# Fitting a minibinder to citrate lyase holo-[acyl-carrier protein] synthase

How can a binder cover exposed hydrophobic side chains while accommodating the charges beside them? This site on Enterococcus citrate lyase holo-[acyl-carrier protein] synthase mixes leucine, valine and aromatic rings with lysine and arginine.

Target sequence: MCSKLFDGPIVTHEEILIAREARANRQRKLLEANPQHVLLSATMNIPGPVKTSEEIAQVFHIVVEAIEECVSEVTPLVHLYRKKKTGYEYFLLLPLRKELLKKRMIELEETCPYGRLVDLDVLFWEEGKMQQLSREMLGYNQRTCYVCNEVAKVCSREQKHSLQMIRTHIQQLVEKGRK

Starting 77-residue minibinder: DEELEELAEGMIAVAEVFIEDEDEDEFRRDAGQAERVLEALEELERRLRRSGGSARLLRAVRKAIRDLRRYIRRRRR

Predicted starting complex, target first:
Amino acid sequence: MCSKLFDGPIVTHEEILIAREARANRQRKLLEANPQHVLLSATMNIPGPVKTSEEIAQVFHIVVEAIEECVSEVTPLVHLYRKKKTGYEYFLLLPLRKELLKKRMIELEETCPYGRLVDLDVLFWEEGKMQQLSREMLGYNQRTCYVCNEVAKVCSREQKHSLQMIRTHIQQLVEKGRK
Amino acid sequence: DEELEELAEGMIAVAEVFIEDEDEDEFRRDAGQAERVLEALEELERRLRRSGGSARLLRAVRKAIRDLRRYIRRRRR
Repeated sequence: MCSKLFDGPIVTHEEILIAREARANRQRKLLEANPQHVLLSATMNIPGPVKTSEEIAQVFHIVVEAIEECVSEVTPLVHLYRKKKTGYEYFLLLPLRKELLKKRMIELEETCPYGRLVDLDVLFWEEGKMQQLSREMLGYNQRTCYVCNEVAKVCSREQKHSLQMIRTHIQQLVEKGRK
Repeated sequence: DEELEELAEGMIAVAEVFIEDEDEDEFRRDAGQAERVLEALEELERRLRRSGGSARLLRAVRKAIRDLRRYIRRRRR
């Protein structure tokens, strides 16, 4: 049985690294020049060399719509959706307090059907550098692995689950969210 | 005047993000965003001229306006 969820292009580690550096540089430039704004950076948490597909795009689009609704009371200074083979990227530069935005993003991660599949990072400029607001800074627990109940970062670093097992769980999450 | 210059620096950085992201696979969820940034830059250019703002900053604003107009024209085709 072939899964269309992972039938997109294969990307190299070098391509991913270049994309991450470009993203970080863009984010830093925006925040340094607009230090009173807060940046939402949304990316997909997809393991392996296939980062995009038609079905993954559909999942990300649903999350982006939920984000837009969640912050609809303000007009973003920057509102970009980037469709790159190295992964989808969504940016909002917003005139909101960083703590308020982070609380809303945590709630979205927990209530959106596909929230477990996205990273919703809140970035800000303070003390002359770009910083990221963490769940722990607001007193929330770290995110758990969607295959088991361990902390996601620890689970991934220790390679507790095979790529195929993780992909099967992602496929189950996607099917469940379609209802 | 200092606030005006900070706002102009911020809007230049925004415009440069659009100009640098000319990749063919990008799409926008807000079709009028680049036009609104252009309008803001045009207003900032006028205010900087009236206030006697930095010549360097005024040149940077004008460059951003030209580049963003080119960007918008390219996307319409």

All structures and binding effects here are computed, and none has been tested experimentally. Each trial modifies the parent, the best design so far, and substitutions carry forward only where stated.

## Trial 1

Problem: Binder Phe18 rests on target Leu80 and Asp21 salt-bridges Arg82, while binder Ala13 and Asp25 only graze the surface. Does Ala13Glu/Phe18Trp/Asp21Leu/Asp25Glu help or hurt?

Solution: It hurts predicted binding greatly. No reliable pose emerges, so contacts cannot identify the cause.

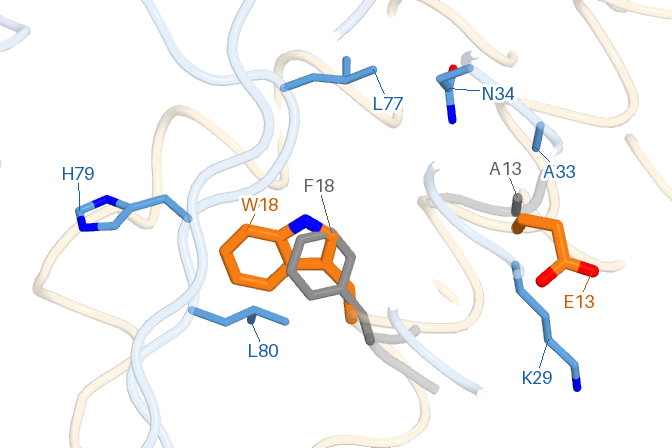
Ala13Glu/Phe18Trp near target Lys29, Ala33 and Leu80, with old side chains gray, new ones orange and target residues blue. Throughout, dashed lines are the polar contacts of just the one model drawn; the description keeps to bonds found in a majority of the models.

## Trial 2

Problem: Binder Val14 touches target Leu77 and Val78, Glu16 and Glu20 pair with target Lys29, and Phe27 meets target Tyr81. Does Val14Met/Glu16Ser/Glu20Ile/Phe27Trp affect binding?

Solution: It seems to: predicted binding weakens sharply, leaving the binder's placement uncertain. Removing both acidic partners of Lys29 may contribute.

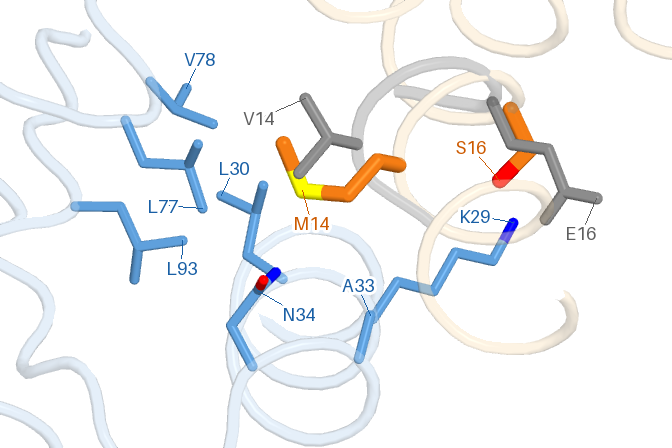
Val14Met/Glu16Ser near target Lys29, Leu77 and Val78.

## Trial 3

Problem: Asp21Ala/Phe27Trp replaces partners of target Arg82 and Tyr81. Is it true that this variant binds more poorly than the parent?

Solution: No, predicted binding is comparable. Trp27 covers target Leu80 and Tyr81, while Ala21 makes no lasting contact. Broader packing may offset the lost salt bridge.

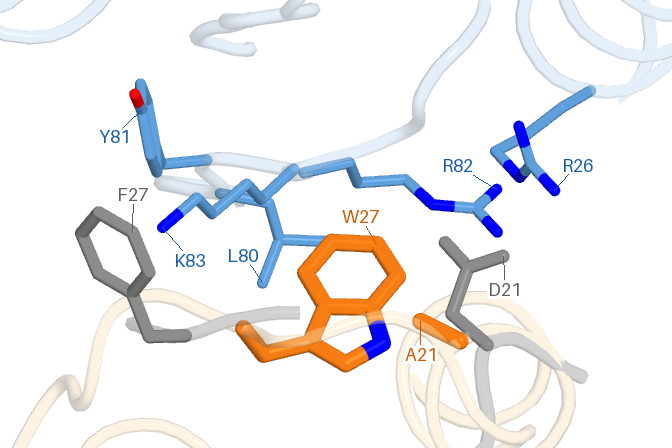
Asp21Ala/Phe27Trp near target Leu80, Tyr81 and Arg82.

## Trial 4

Problem: Binder Val17 touches target Arg26 and Leu30, Glu26 meets target Arg82, Arg28 grazes target Leu80, and Gln33 hydrogen-bonds to target His79's backbone. Is binding better after Val17Lys/Glu26Arg/Arg28Tyr/Gln33Arg, or not?

Solution: It is predicted to be far worse, with no dependable pose. Added positive charge may suit this basic surface poorly.

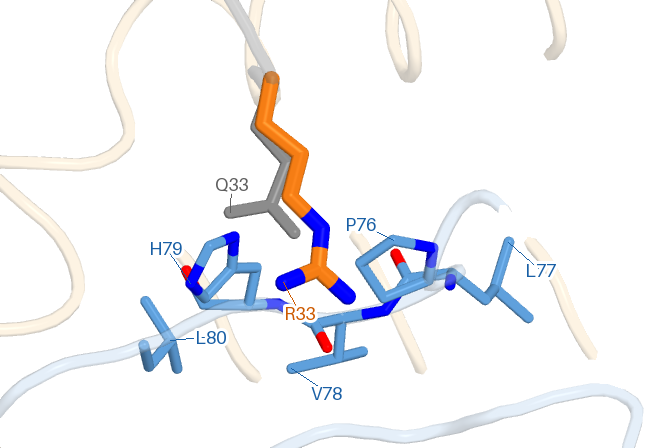
Gln33Arg, overlaid on the parent's pose, near target Val78 and His79.

## Trial 5

Problem: Binder Phe18 and Glu20 engage target Leu80 and Lys29, respectively, while binder Asp25 and Arg28 hardly reach the target. True or false: Phe18Tyr/Glu20Asp/Asp25Trp/Arg28Tyr makes a weaker binder.

Solution: False; predicted binding barely shifts. Trp25 lies against target Leu80 through Arg82 and Phe91, and Tyr28 hydrogen-bonds to target Glu65. Losing the salt bridge at binder position 20 and the hydrogen bond from binder Gln33 may cancel these gains.

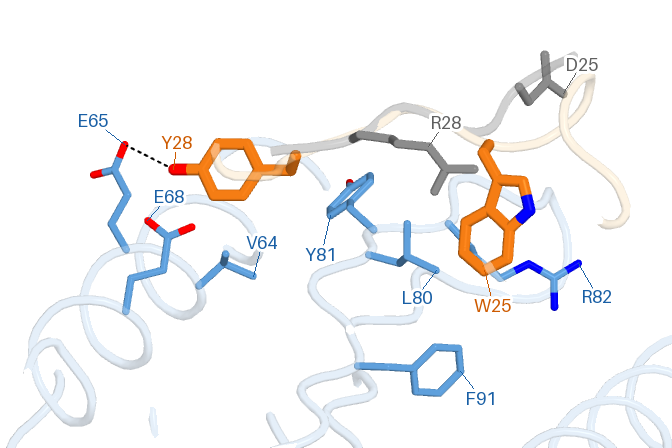
Asp25Trp/Arg28Tyr near target Glu65, Tyr81 and Phe91.

## Trial 6

Problem: The backbone of binder Gly10 hydrogen-bonds to target Asn34. Does Gly10Gln weaken or strengthen the association?

Solution: It weakens it in the model. Gln10 touches Asn34 and bonds to target Ala33's backbone, but binder Met11 leaves target Leu77. A side chain here may keep the first helix from seating closely.

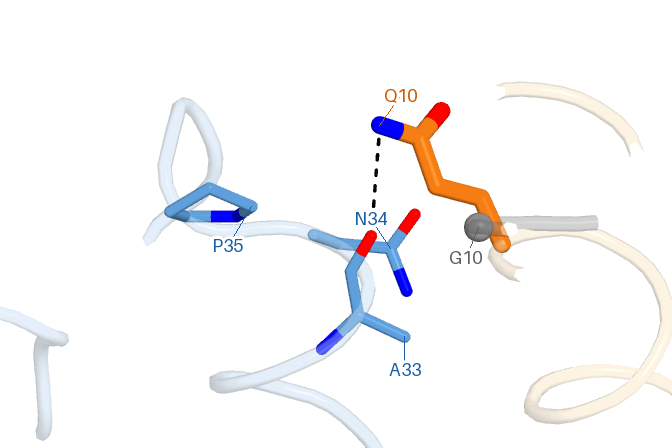
Gly10Gln near target Ala33, Asn34 and Pro35.

## Trial 7

Problem: Val17Trp/Phe18Val/Phe27Tyr/Gln33Leu replaces partners of target Leu30, Leu80, Tyr81 and His79, respectively. Does it help or hurt?

Solution: It hurts predicted binding. Trp17 additionally reaches target Gln27, Leu80 and Phe91, but Val18 loses contact and Leu33 cannot make glutamine's hydrogen bond. Those losses plausibly outweigh the extra packing.

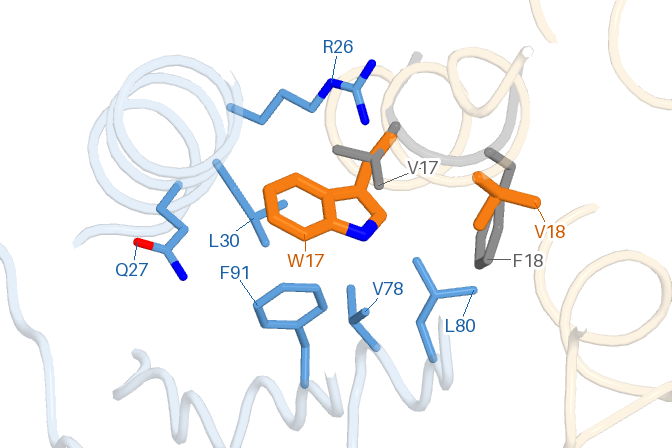
Val17Trp/Phe18Val near target Arg26, Leu30, Leu80 and Phe91.

## Trial 8

Problem: Binder Gly10 bonds to target Asn34, Glu16 pairs with target Lys29, and Asp21 and Glu26 touch target Arg82. Does Gly10Tyr/Glu16Trp/Asp21Tyr/Glu26Met affect binding?

Solution: Apparently so: predicted binding falls steeply, and no convincing complex forms. Crowding at position 10 and losing three acids are both possible causes.

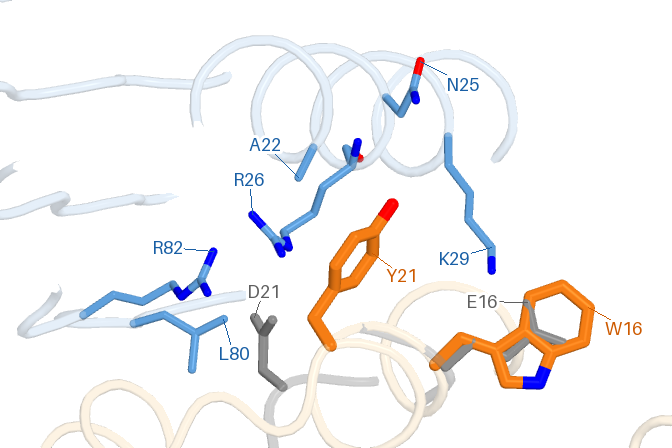
Glu16Trp/Asp21Tyr, overlaid on the parent's pose, near target Arg26, Lys29 and Arg82.

## Trial 9

Problem: Binder Ala8 has no regular partner, while Gly10, Met11 and Asp21 contact target Asn34, Leu77 and Arg82, respectively. Is it true that Ala8Val/Gly10Arg/Met11Gln/Asp21Pro binds more poorly than the parent?

Solution: Yes, far more poorly by prediction, with no trustworthy pose. Proline may distort the helix, and arginine may crowd position 10.

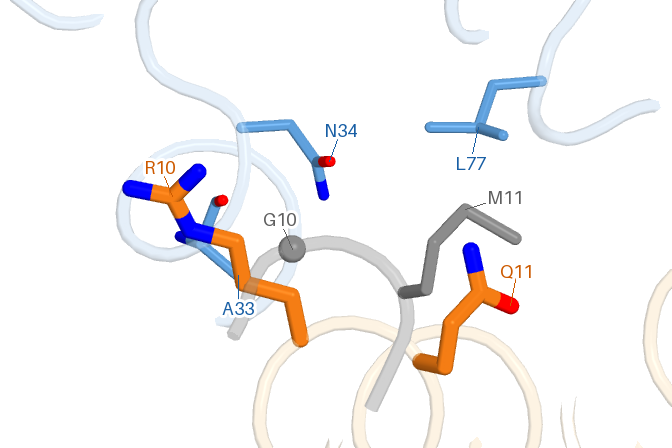
Gly10Arg/Met11Gln near target Ala33, Asn34 and Leu77.

## Trial 10

Problem: Binder Gly10 bonds to target Asn34, and Arg29 salt-bridges target Glu68. Is binding better after Gly10Gln/Arg29Asn, or not?

Solution: No, it is computed to be worse. Gln10 touches Asn34 without the hydrogen bond, and Asn29 trades the salt bridge for contact with target Leu80. Gly10Gln, unfavorable alone, may explain the decline.

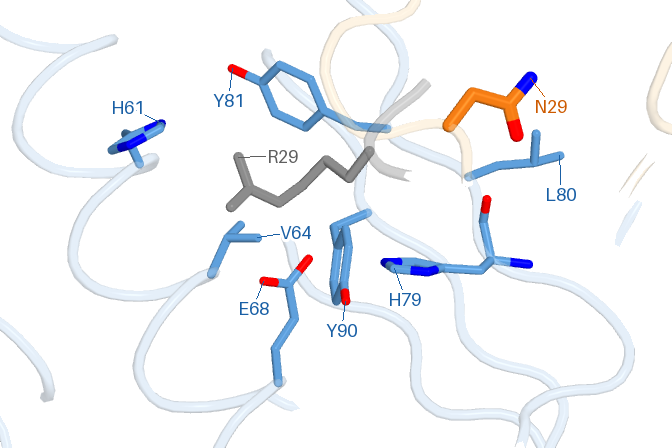
Arg29Asn near target Glu68 and Leu80.

## Trial 11

Problem: Binder Glu6, Asp25 and Arg28 only brush the surface, while Asp30 rests on target His79. True or false: Glu6Arg/Asp25Gly/Arg28Glu/Asp30Glu makes a weaker binder.

Solution: False, predicted binding strengthens, and this becomes the parent. Glu30 touches target Leu80, bonds to Tyr81's backbone and salt-bridges Arg82; the other new residues make little contact. Binder Glu24 gains a backbone bond with target Lys83. Glutamate's reach and glycine's flexibility may refit the loop, though neither effect is isolated.

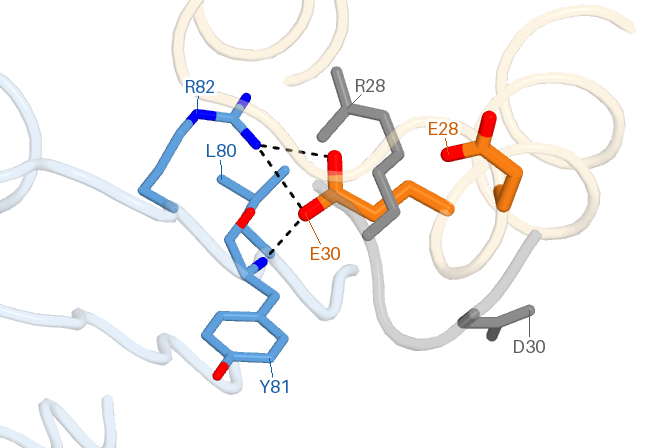
Arg28Glu/Asp30Glu near target Leu80, Tyr81 and Arg82, with the old binder overlaid on the new pose.

## Trial 12

Problem: Binder Glu26 now hydrogen-bonds to target His61, Arg29 pairs with target Glu68, and both touch target Tyr81. Does Glu26Arg/Arg29Ser help or hurt?

Solution: It hurts modelled binding. Both new residues merely skim the target, and binder Glu24 loses its backbone bond. The loop seems to surrender contacts without finding replacements.

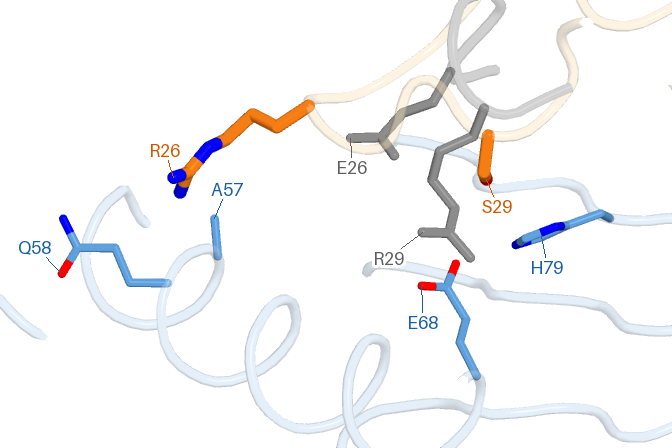
Glu26Arg/Arg29Ser near target Glu68 and His79, with the old binder overlaid on the new pose.

## Trial 13

Problem: Binder Phe18, Glu26 and Arg29 engage target Leu80, His61 and Glu68, respectively, while binder Phe27 now lacks a stable partner. Does Phe18Leu/Glu26Gly/Phe27Trp/Arg29Val affect binding?

Solution: It seems to: predicted binding improves, and all four substitutions carry forward. Trp27 nestles against target Arg26, Leu80, Tyr81, Arg82 and Phe91. Leu18 and Val29 touch Leu80, and binder Glu28 forms a backbone bond with Tyr81. Tryptophan brings no net gain in trial 3, so any benefit may depend on the remodelled, glycine-rich loop.

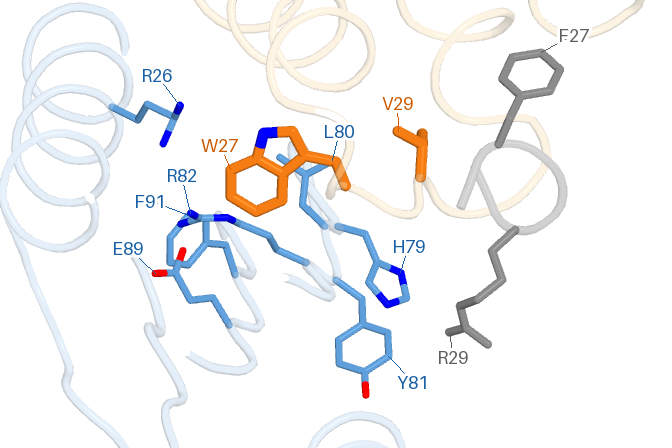
Phe27Trp/Arg29Val near target Arg26, Leu80 and Phe91, with the old binder overlaid on the new pose.

## Trial 14

Problem: Binder Glu30 now lies against target His79, and binder Leu38 has no persistent target contact. Does Glu30Asp/Leu38Ala weaken or strengthen the association?

Solution: It strengthens the predicted association, giving a new parent. Neither new residue holds onto the target, so their contacts do not explain the gain. Elsewhere, binder Val17 regains target Arg26 and Trp27 reaches target Glu89.

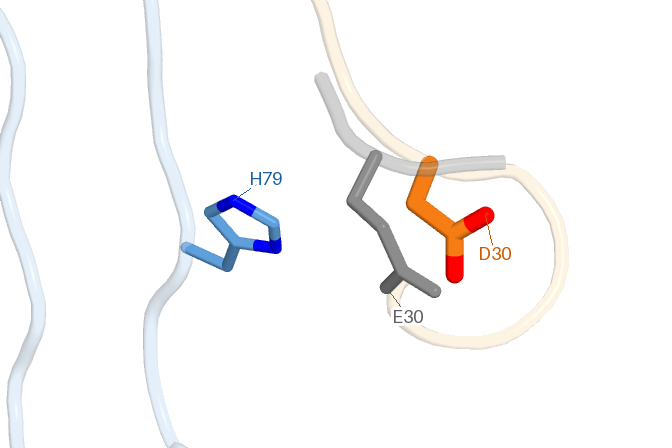
Glu30Asp near target His79.

## Trial 15

Problem: Binder Asp21 salt-bridges target Arg26 and Arg82. Is it true that Asp21Ala binds more poorly than the parent?

Solution: No, it is predicted to bind more strongly and is kept. Ala21 only brushes target Leu80, but binder Glu20 switches from target Arg26 to Lys29, and binder Gly26 gains a backbone bond with target Lys83. Alanine may stabilize the helix and let this loop settle; trial 3 suggests that the benefit depends on context.

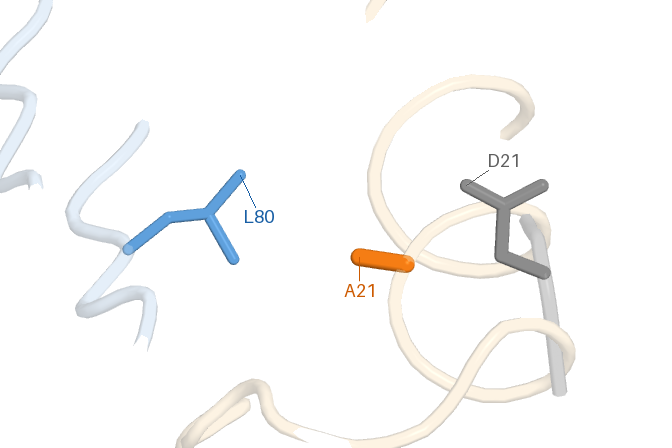
Asp21Ala near target Leu80, with the old binder overlaid on the new pose.

## What does this target want?

The best design comes from trial 15 and is predicted to bind far better than the start. It carries Glu6Arg/Phe18Leu/Asp21Ala/Asp25Gly/Glu26Gly/Phe27Trp/Arg28Glu/Arg29Val/Leu38Ala.

Final sequence: DEELERLAEGMIAVAEVLIEAEDEGGWEVDAGQAERVAEALEELERRLRRSGGSARLLRAVRKAIRDLRRYIRRRRR

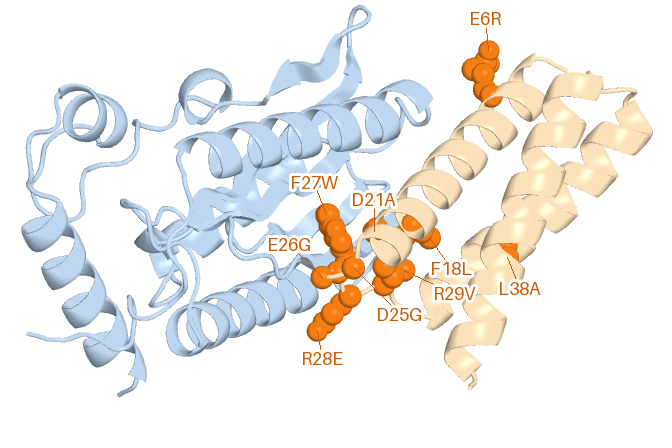
The final complex, with the target pale blue, the binder pale orange and changed side chains as orange spheres.

On the binder's first helix, the predictions favor Gly10 against target Asn34, and aliphatic residues at 11, 14, 17 and 18 over target Leu77, Val78, Leu30 and Leu80. Acids at 16, 20 and 24 pair with target Lys29 and Lys84, while alanine suits position 21 alongside the remodelled loop.

In that loop, they favor Gly25, Gly26 and Glu28 making backbone hydrogen bonds, Trp27 spanning target Arg26, Leu80 and Phe91, and binder Val29 covering Leu80. Beyond it, binder Gln33 bonds to target His79's backbone.

The predictions disfavor enlarging Gly10 and, less certainly because the substitutions come in groups, adding bulk along the first helix, removing Glu16 or placing positive charge at binder positions 17 and 26.